Tuning a minibinder against a DUF6884 domain-containing protein

The target is a DUF6884 domain-containing protein from Bacillales.

Target sequence: MVPLCIIPCGKKKIWDLDPEAGAVYAKDAYQGTLHHKCRKYAEANGCDWTILSARHGFLLPYDIVPENYDTGFHFPKDQIIADAALTQQWQDKNLYATDTLVLLTGKKHEKVLERVLSQPEQYEWQKPLQGCRGIGDILQRLDLLSSTNT

Starting binder sequence: MKLSKTVKDMIRTLDELMEMLRAEGDPAYNFLLSRLERFKFYLEKNAGGDEEKLVEQFLRFIEQIGEEYENLSEDVERRRRRQ

Backbone model:
Amino acid sequence: MVPLCIIPCGKKKIWDLDPEAGAVYAKDAYQGTLHHKCRKYAEANGCDWTILSARHGFLLPYDIVPENYDTGFHFPKDQIIADAALTQQWQDKNLYATDTLVLLTGKKHEKVLERVLSQPEQYEWQKPLQGCRGIGDILQRLDLLSSTNT
Amino acid sequence: MKLSKTVKDMIRTLDELMEMLRAEGDPAYNFLLSRLERFKFYLEKNAGGDEEKLVEQFLRFIEQIGEEYENLSEDVERRRRRQ
Repeated sequence: MVPLCIIPCGKKKIWDLDPEAGAVYAKDAYQGTLHHKCRKYAEANGCDWTILSARHGFLLPYDIVPENYDTGFHFPKDQIIADAALTQQWQDKNLYATDTLVLLTGKKHEKVLERVLSQPEQYEWQKPLQGCRGIGDILQRLDLLSSTNT
Repeated sequence: MKLSKTVKDMIRTLDELMEMLRAEGDPAYNFLLSRLERFKFYLEKNAGGDEEKLVEQFLRFIEQIGEEYENLSEDVERRRRRQ
């Protein structure tokens, strides 16, 4: 079964480059290097991917992001997406249909997933970035892991 | 392991949708093909369980796929017009 990668948004968004972009697909909203290298990892390793956003929850590539935002999971609970909404999205977007979850996000996102999934132990969890000591190390490891021999 | 007629019918529907998307010939549809294949394996893995739940999940999945297809096909057409 195709693994599902959970990837981060990043701070840099399309509206930093084009303030008049309006509503865009999630695949076009996030412009940061980390976000794009996570997507390359997913593609190179035959994974599907979803974004975990503190504002919008789980985003599939063609889900709409209507406007700019600057919300993270470190924000107050009343300013981020509710756990119940994330649980509902997991069902509505059929994200449960996998055996393997690949975490390319940090500890905050991991705790969110453990909290909102009803049976988190039923998945094989893979954490390819575990042990990295900063953004430079993370980006280098993503490059190495995305370079698959054919 | 024998699949019920209901599960076999759901899998056939997914296979037909995948064939339709492959006939489009545009790699942008690979996202949907991957989602369809994932759900097919999920149905096969869970076929011995709660079939009523599987049917509810399937119907919701088809609805979601339809919405995603409309967005994706609009994006494909927009990209082709800019060529």

Every structure and outcome here is a computed prediction, and nothing has been measured.

1. Q: After the Q57N and D75E mutations, does predicted binding to the target go down? A: Yes, it goes down, so the starting design remains the parent sequence, the one to beat. Both sites are in binder helix 3. Asn57 still touches target Tyr96 and adds a hydrogen bond to Gln91. Glu75 stays against target Tyr25 but loses the aspartate's salt bridge to Lys27 and hydrogen bond to Tyr62. Nearby, binder Asn71 loses its contacts too, suggesting that the longer acid fits poorly.

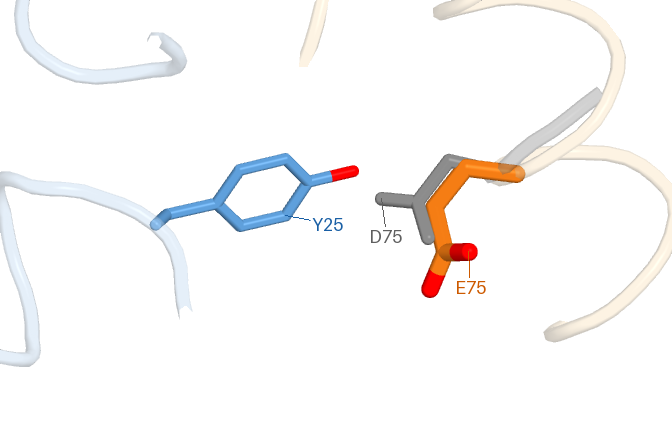
D75E near target Tyr25, with the old binder laid onto the new pose; old side chains are gray, new ones orange and target residues blue. These views use one predicted model apiece and draw its polar contacts as dashes; the text follows the consensus of the predictions, so the two can differ.

2. Q: If Y42E, Q57I, R60A and D75N were made, would predicted binding suffer? A: Yes, severely, and no reliable complex emerges. In the parent sequence, Tyr42 of helix 2 rests on target Tyr96 and Ala97, Gln57 also meets Tyr96, and Arg60 only grazes the target. Losing an aromatic ring along with the charge that pairs with target Lys27 could be costly, but the four effects cannot be separated.

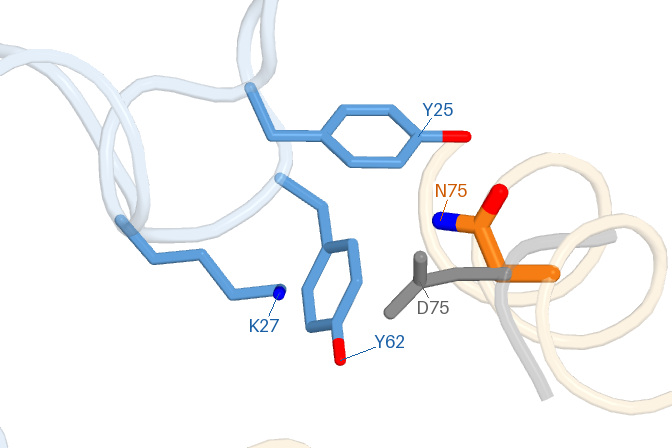
D75N laid onto the parent's pose, with target Tyr25, Lys27 and Tyr62.

3. Q: Is the combination of R38I, Y42I, K45H and N71R expected to enhance or reduce affinity? A: It is expected to reduce it sharply, and the binder's placement becomes uncertain. The mutations remove two helix 2 salt bridges, from Arg38 to target Asp48 and from Lys45 to target Asp99. They also replace the binder's Tyr42 ring and Asn71, which hydrogen bonds to the backbone of target Tyr62. Any of these could contribute.

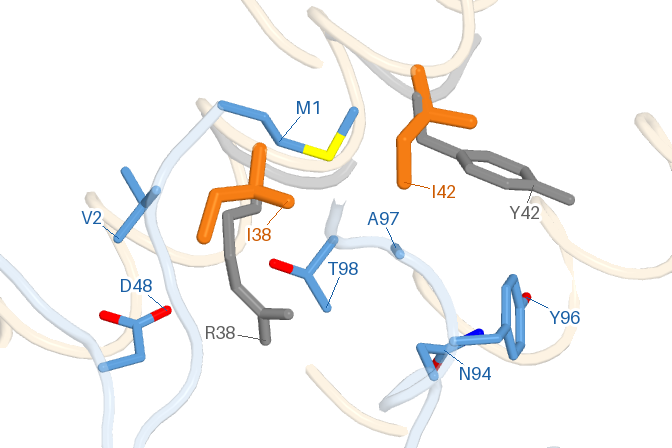
R38I and Y42I laid onto the parent's pose, with target Val2, Asp48, Tyr96 and Ala97.

4. Q: How does L72V alter the interaction between binder and target? A: The predicted interaction is enhanced, and this variant becomes the parent sequence. Leucine and valine both sit against target Tyr62 from helix 3, while elsewhere binder Phe39 gains contact with target Asn94. The smaller side chain may let the binder settle more comfortably, though the contacts offer little explanation.

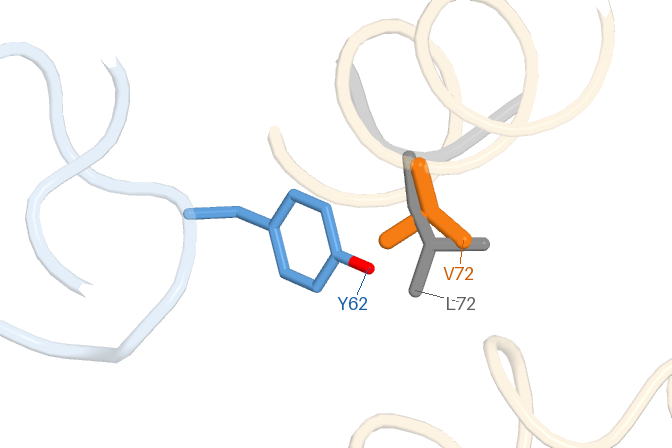
L72V beside target Tyr62.

5. Q: Is the variant with F31P and F41K predicted to bind worse than the parent sequence? A: Yes, much worse. Binder Phe31 covers target Pro61 and Tyr62, whereas proline reaches only Pro61. Lys41 keeps the contact with target Met1, but binder Phe39 lets go of target Asn94 and Tyr96. Proline lacks the backbone hydrogen that helices rely on, so a disturbed helix 2 is a plausible cause.

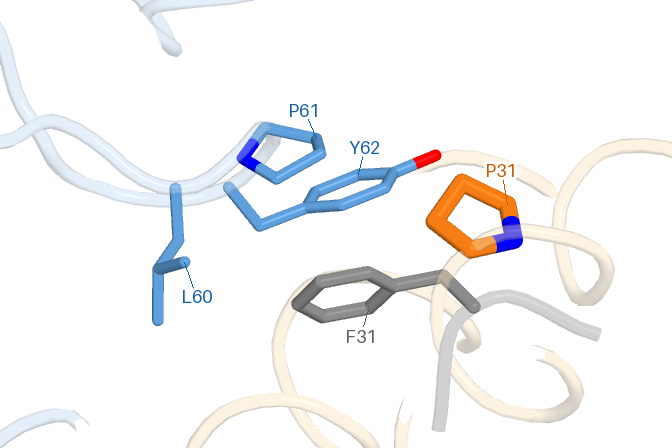
F31P with target Leu60, Pro61 and Tyr62.

6. Q: Does Q57L give a better binder, a worse one or an equivalent one? A: A far worse one, by prediction. Leucine lies against target Tyr96 just as glutamine does. Elsewhere a few contacts form, but binder Phe39 loses target Asn94 and binder Asn71 loses its hydrogen bond to target Tyr62. These shifts hardly explain so large a drop, but extra hydrophobicity beside a tyrosine is no guarantee of improvement.

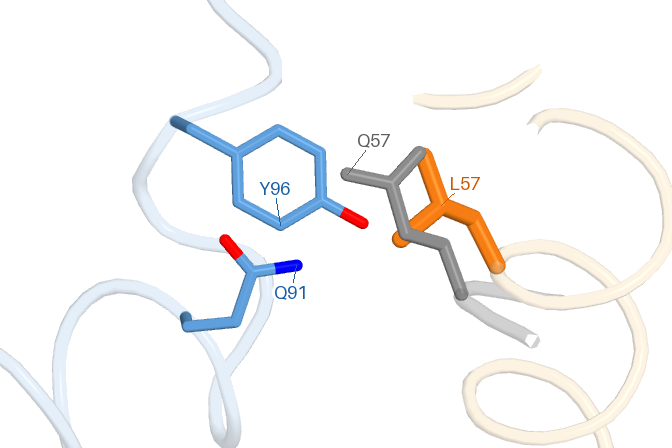
Q57L with target Gln91 and Tyr96.

7. Q: After the F41L mutation, does predicted binding go down? A: No, it stays about level, and the parent sequence is kept. Leucine takes over the contact with target Met1, while binder Phe39 slips away from target Asn94. This spot on helix 2 apparently has no need for an aromatic ring.

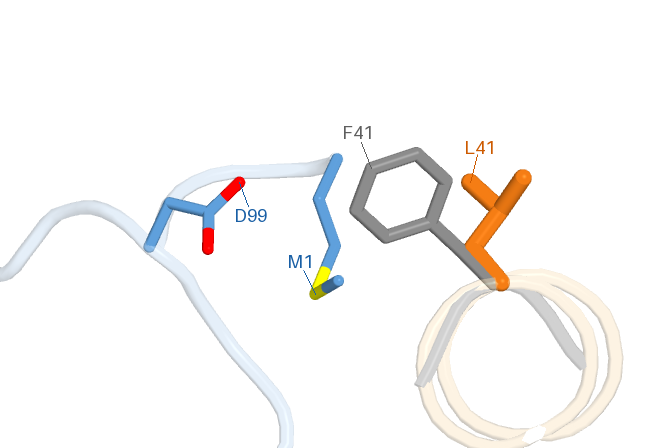
F41L with target Met1 and Asp99.

8. Q: If F31K were made, would predicted binding suffer? A: Yes, badly, with no dependable binding arrangement left. Binder Phe31 offers a nonpolar face to the rings of target Pro61 and Tyr62. Lysine brings a flexible chain and a charge that is costly to shield from water, which probably suits this patch poorly.

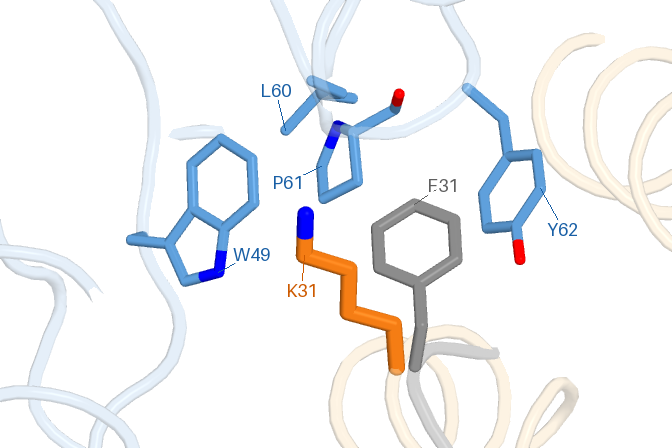
F31K laid onto the parent's pose, with target Trp49, Leu60, Pro61 and Tyr62.

9. Q: Are F31I, F39H, F41R and E68Q together expected to enhance or reduce affinity? A: They are expected to enhance it, and all four join the parent sequence. In helix 2, Ile31 still covers target Pro61 and Tyr62, His39 keeps Tyr96 but not Asn94, and Arg41 keeps Met1. In helix 3, Glu68 sits close to another negative charge, target Asp63. Neutral Gln68 instead hydrogen bonds to that residue and leans on Tyr62. Swapping repulsion for a hydrogen bond is an appealing explanation, though no variant tests it alone.

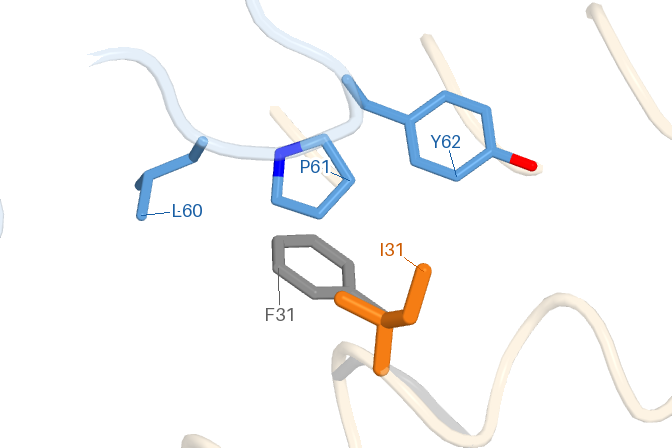
F31I with target Leu60, Pro61 and Tyr62.

10. Q: How does R38K alter the interaction with the target? A: The predicted interaction is diminished. Lysine keeps the salt bridge to target Asp48 and the contact with Val2, but its backbone hydrogen bond goes to Val2 instead of Ala97. Binder His39 also loses target Tyr96. Charge alone seems insufficient: arginine's broad tip can hold Asp48 and Ala97 at once.

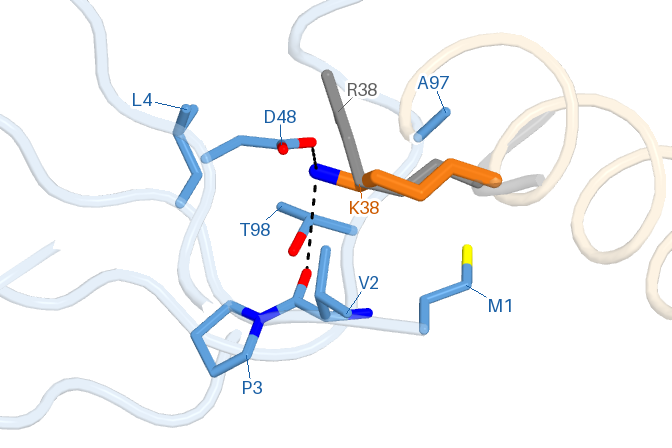
R38K with target Val2, Asp48, Ala97 and Thr98.

11. Q: Is the variant with Q57A and R78M predicted to bind worse than the parent sequence? A: Yes, worse. Alanine is too short to do more than brush target Tyr96 and Asn94. Late in binder helix 3, Arg78 only skims target Tyr25, and methionine finds no lasting partner. The weakened Tyr96 contact looks the likelier cause, although binder Arg60 also stops resting on target Asp92.

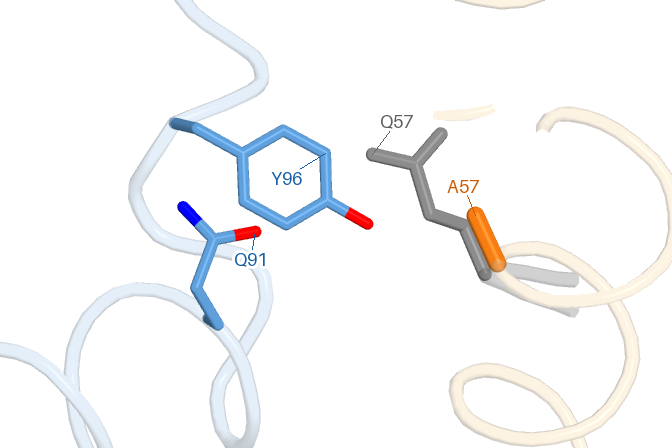
Q57A with target Gln91 and Tyr96.

12. Q: Do R38H and Q64A give a better binder, a worse one or an equivalent one? A: A much worse one in the prediction. His38 hydrogen bonds to the backbone of target Val2 and Ala97, but being short and mostly neutral, it forms no salt bridge with Asp48. In helix 3, Ala64 gives up most of glutamine's contact with target Asp92. A new salt bridge from binder Arg41 to target Asp99 does not appear to compensate.

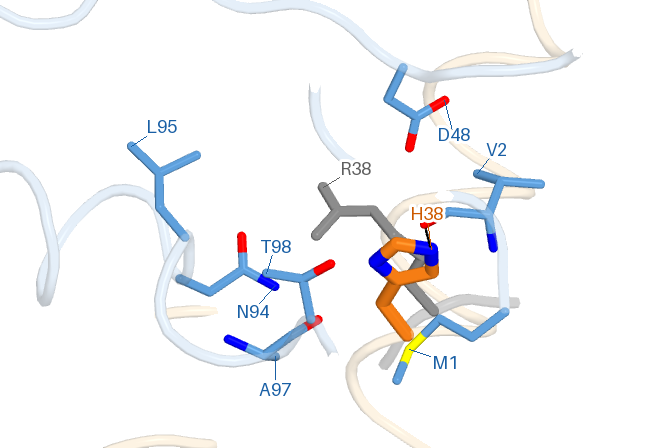
R38H with target Val2, Asp48 and Ala97.

13. Q: After the D75M mutation, does predicted binding go down? A: Yes, it goes down. Methionine still lies against target Tyr25 and Tyr62, but loses both the salt bridge to Lys27 and the hydrogen bond to Tyr62. As a lone mutation, it gives the clearest sign that this binder position needs aspartate's polar bonds as well as surface contact.

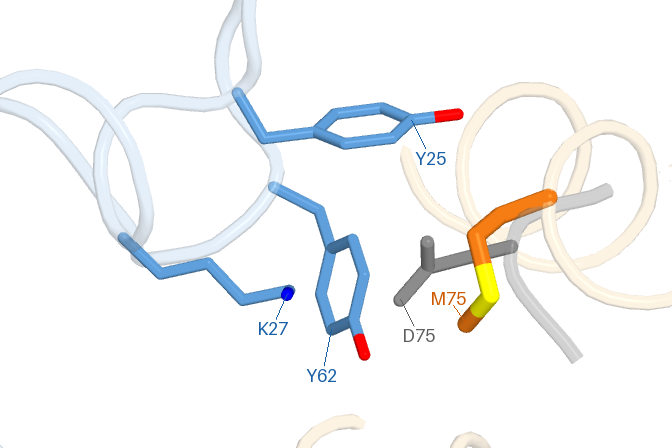
D75M with target Tyr25, Lys27 and Tyr62.

14. Q: If R41I, K45M, R60K and Q68N were made, would predicted binding suffer? A: Yes, greatly. Ile41 and Met45 both touch target Met1, but the binder's salt bridge from position 45 to target Asp99 is gone. Lys60 fails to keep arginine's salt bridge to target Asp92, and the shorter Asn68 no longer holds Tyr62 or Asp63. Even conservative swaps can break polar links, and these losses probably add up.

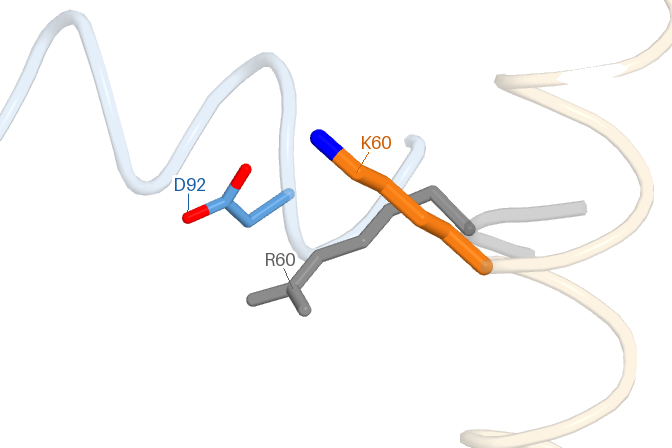
R60K beside target Asp92.

15. Q: Are K45I, Q57M, Q68Y and D75M together expected to enhance or reduce affinity? A: They are expected to reduce it substantially. Tyr68 spreads across target Leu60, Tyr62 and Asp63, trading the hydrogen bond to Asp63 for one to the Tyr62 backbone. Met57 moves from target Tyr96 to Gln91, while Ile45 and Met75 give up the salt bridges to target Asp99 and Lys27. Added nonpolar contact seems a poor exchange for those charge pairs.

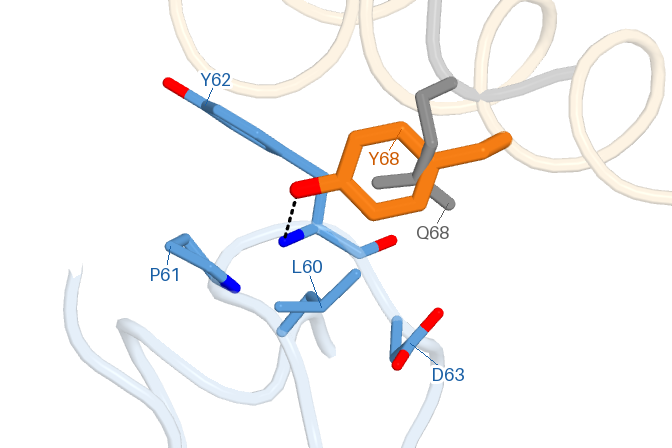
Q68Y with target Leu60, Pro61, Tyr62 and Asp63.

16. Q: How do Q68F and D75E alter the interaction with the target? A: The predicted interaction is greatly diminished. Phe68 meets target Leu60 and Tyr62, but its ring cannot hydrogen bond to Asp63. This time Glu75 keeps the salt bridge to target Lys27, yet it again loses the hydrogen bond to Tyr62 and sits near negatively charged Asp28. Either lost bond could matter.

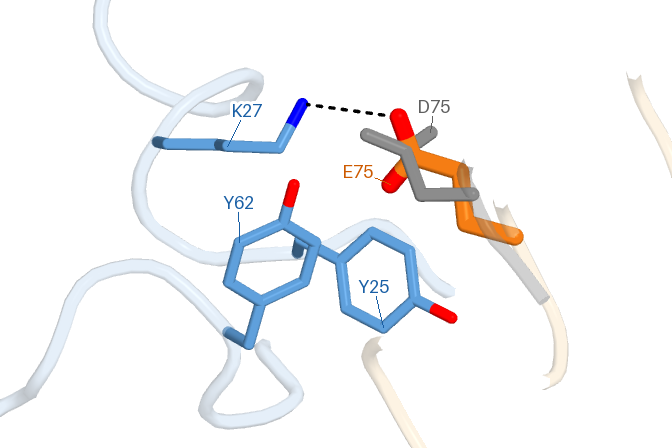
D75E with target Tyr25, Lys27 and Tyr62.

17. Q: Is the variant with I31M, R41I, Y42R and F61Y predicted to bind worse than the parent sequence? A: Yes, far worse, and no trustworthy pose is found. In the parent, these binder positions touch target Pro61 and Tyr62, Met1, Tyr96 and Ala97, and Asn94, respectively. Putting a charged chain in place of the Tyr42 ring is the most drastic change, but the cause remains open.

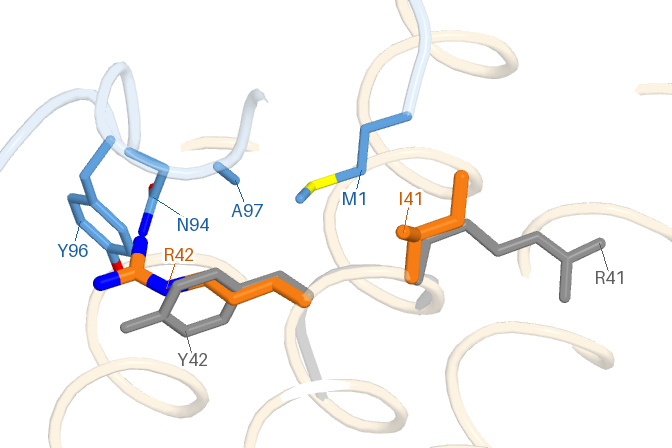
Y42R and R41I laid onto the parent's pose, with target Met1, Asn94, Tyr96 and Ala97.

18. Q: Do I31L and Y42M give a better binder, a worse one or an equivalent one? A: The prediction is a far worse one, without a convincing fit to the target. Both replacements are hydrophobic, so shape may matter: leucine branches differently from the isoleucine on target Pro61 and Tyr62, and methionine offers no flat ring to target Tyr96. Every variant replacing binder Tyr42 loses its reliable pose, though each carries other mutations too.

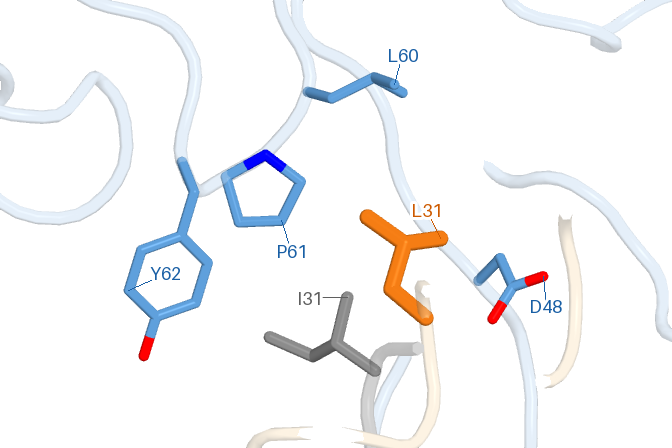
I31L laid onto the parent's pose, with target Asp48, Leu60, Pro61 and Tyr62.

19. Q: After the F61L and Q64H mutations, does predicted binding go down? A: No, it goes up instead, and both are kept. In helix 3, Leu61 preserves the contact with target Asn94 using less bulk. His64 trades glutamine's contact with target Asp92 for a hydrogen bond to Asp63, and binder Arg35 gains target Leu60. A second hydrogen bond to Asp63 may help, but neither mutation is tested alone.

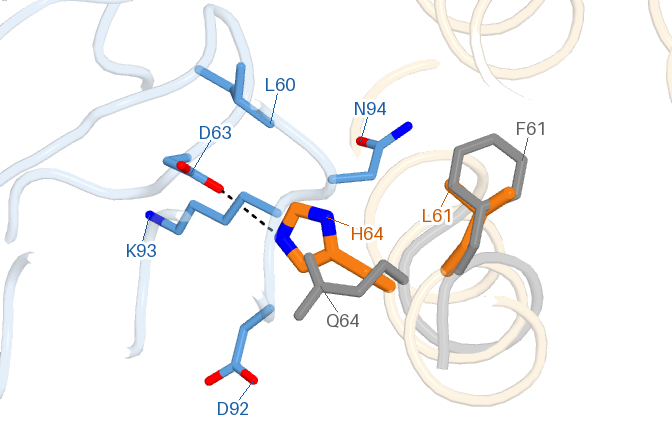
Q64H and F61L with target Asp63, Asp92 and Asn94.

That last variant is the best overall, carrying F31I, F39H, F41R, F61L, Q64H, E68Q and L72V. It is predicted to bind far better than the starting design, and its interface is modelled with confidence.

Final binder sequence: MKLSKTVKDMIRTLDELMEMLRAEGDPAYNILLSRLERHKRYLEKNAGGDEEKLVEQFLRLIEHIGEQYENVSEDVERRRRRQ

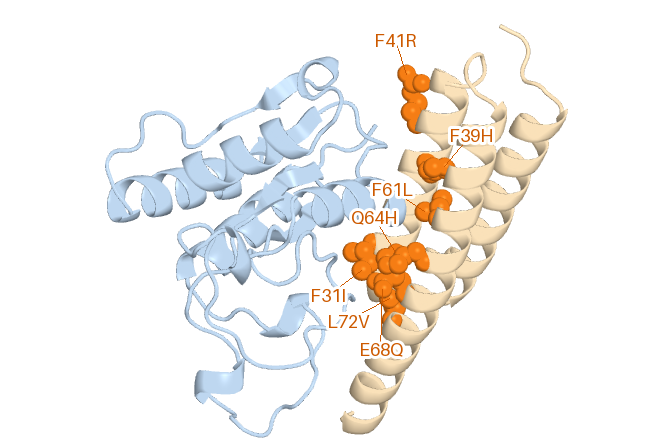
The final complex, with the target pale blue, the binder pale orange and side chains that differ from the start as orange spheres.

So what does this target want? On binder helix 2, the predictions favor isoleucine or phenylalanine at position 31 over target Pro61 and Tyr62, and arginine at 38 to link target Asp48 with the Ala97 backbone. They also support keeping binder Tyr42 against target Tyr96 and Lys45 opposite target Asp99, though that evidence comes from combined mutations. Position 41, beside target Met1, is more forgiving.

On helix 3, they favor glutamine at 57 against target Tyr96, valine at 72 against Tyr62, and aspartate at 75 for Lys27 and Tyr62. Less directly, they support binder Arg60 facing target Asp92, Leu61 on target Asn94, Asn71 on target Tyr25 and Tyr62, and the hydrogen bond donors His64 and Gln68 around target Asp63.

The predictions argue against lysine or proline at binder position 31, substitutes for Arg38, Gln57 or Asp75, and probably an acid next to target Asp63. Above all, they discourage trading well-placed salt bridges and hydrogen bonds for hydrophobic bulk.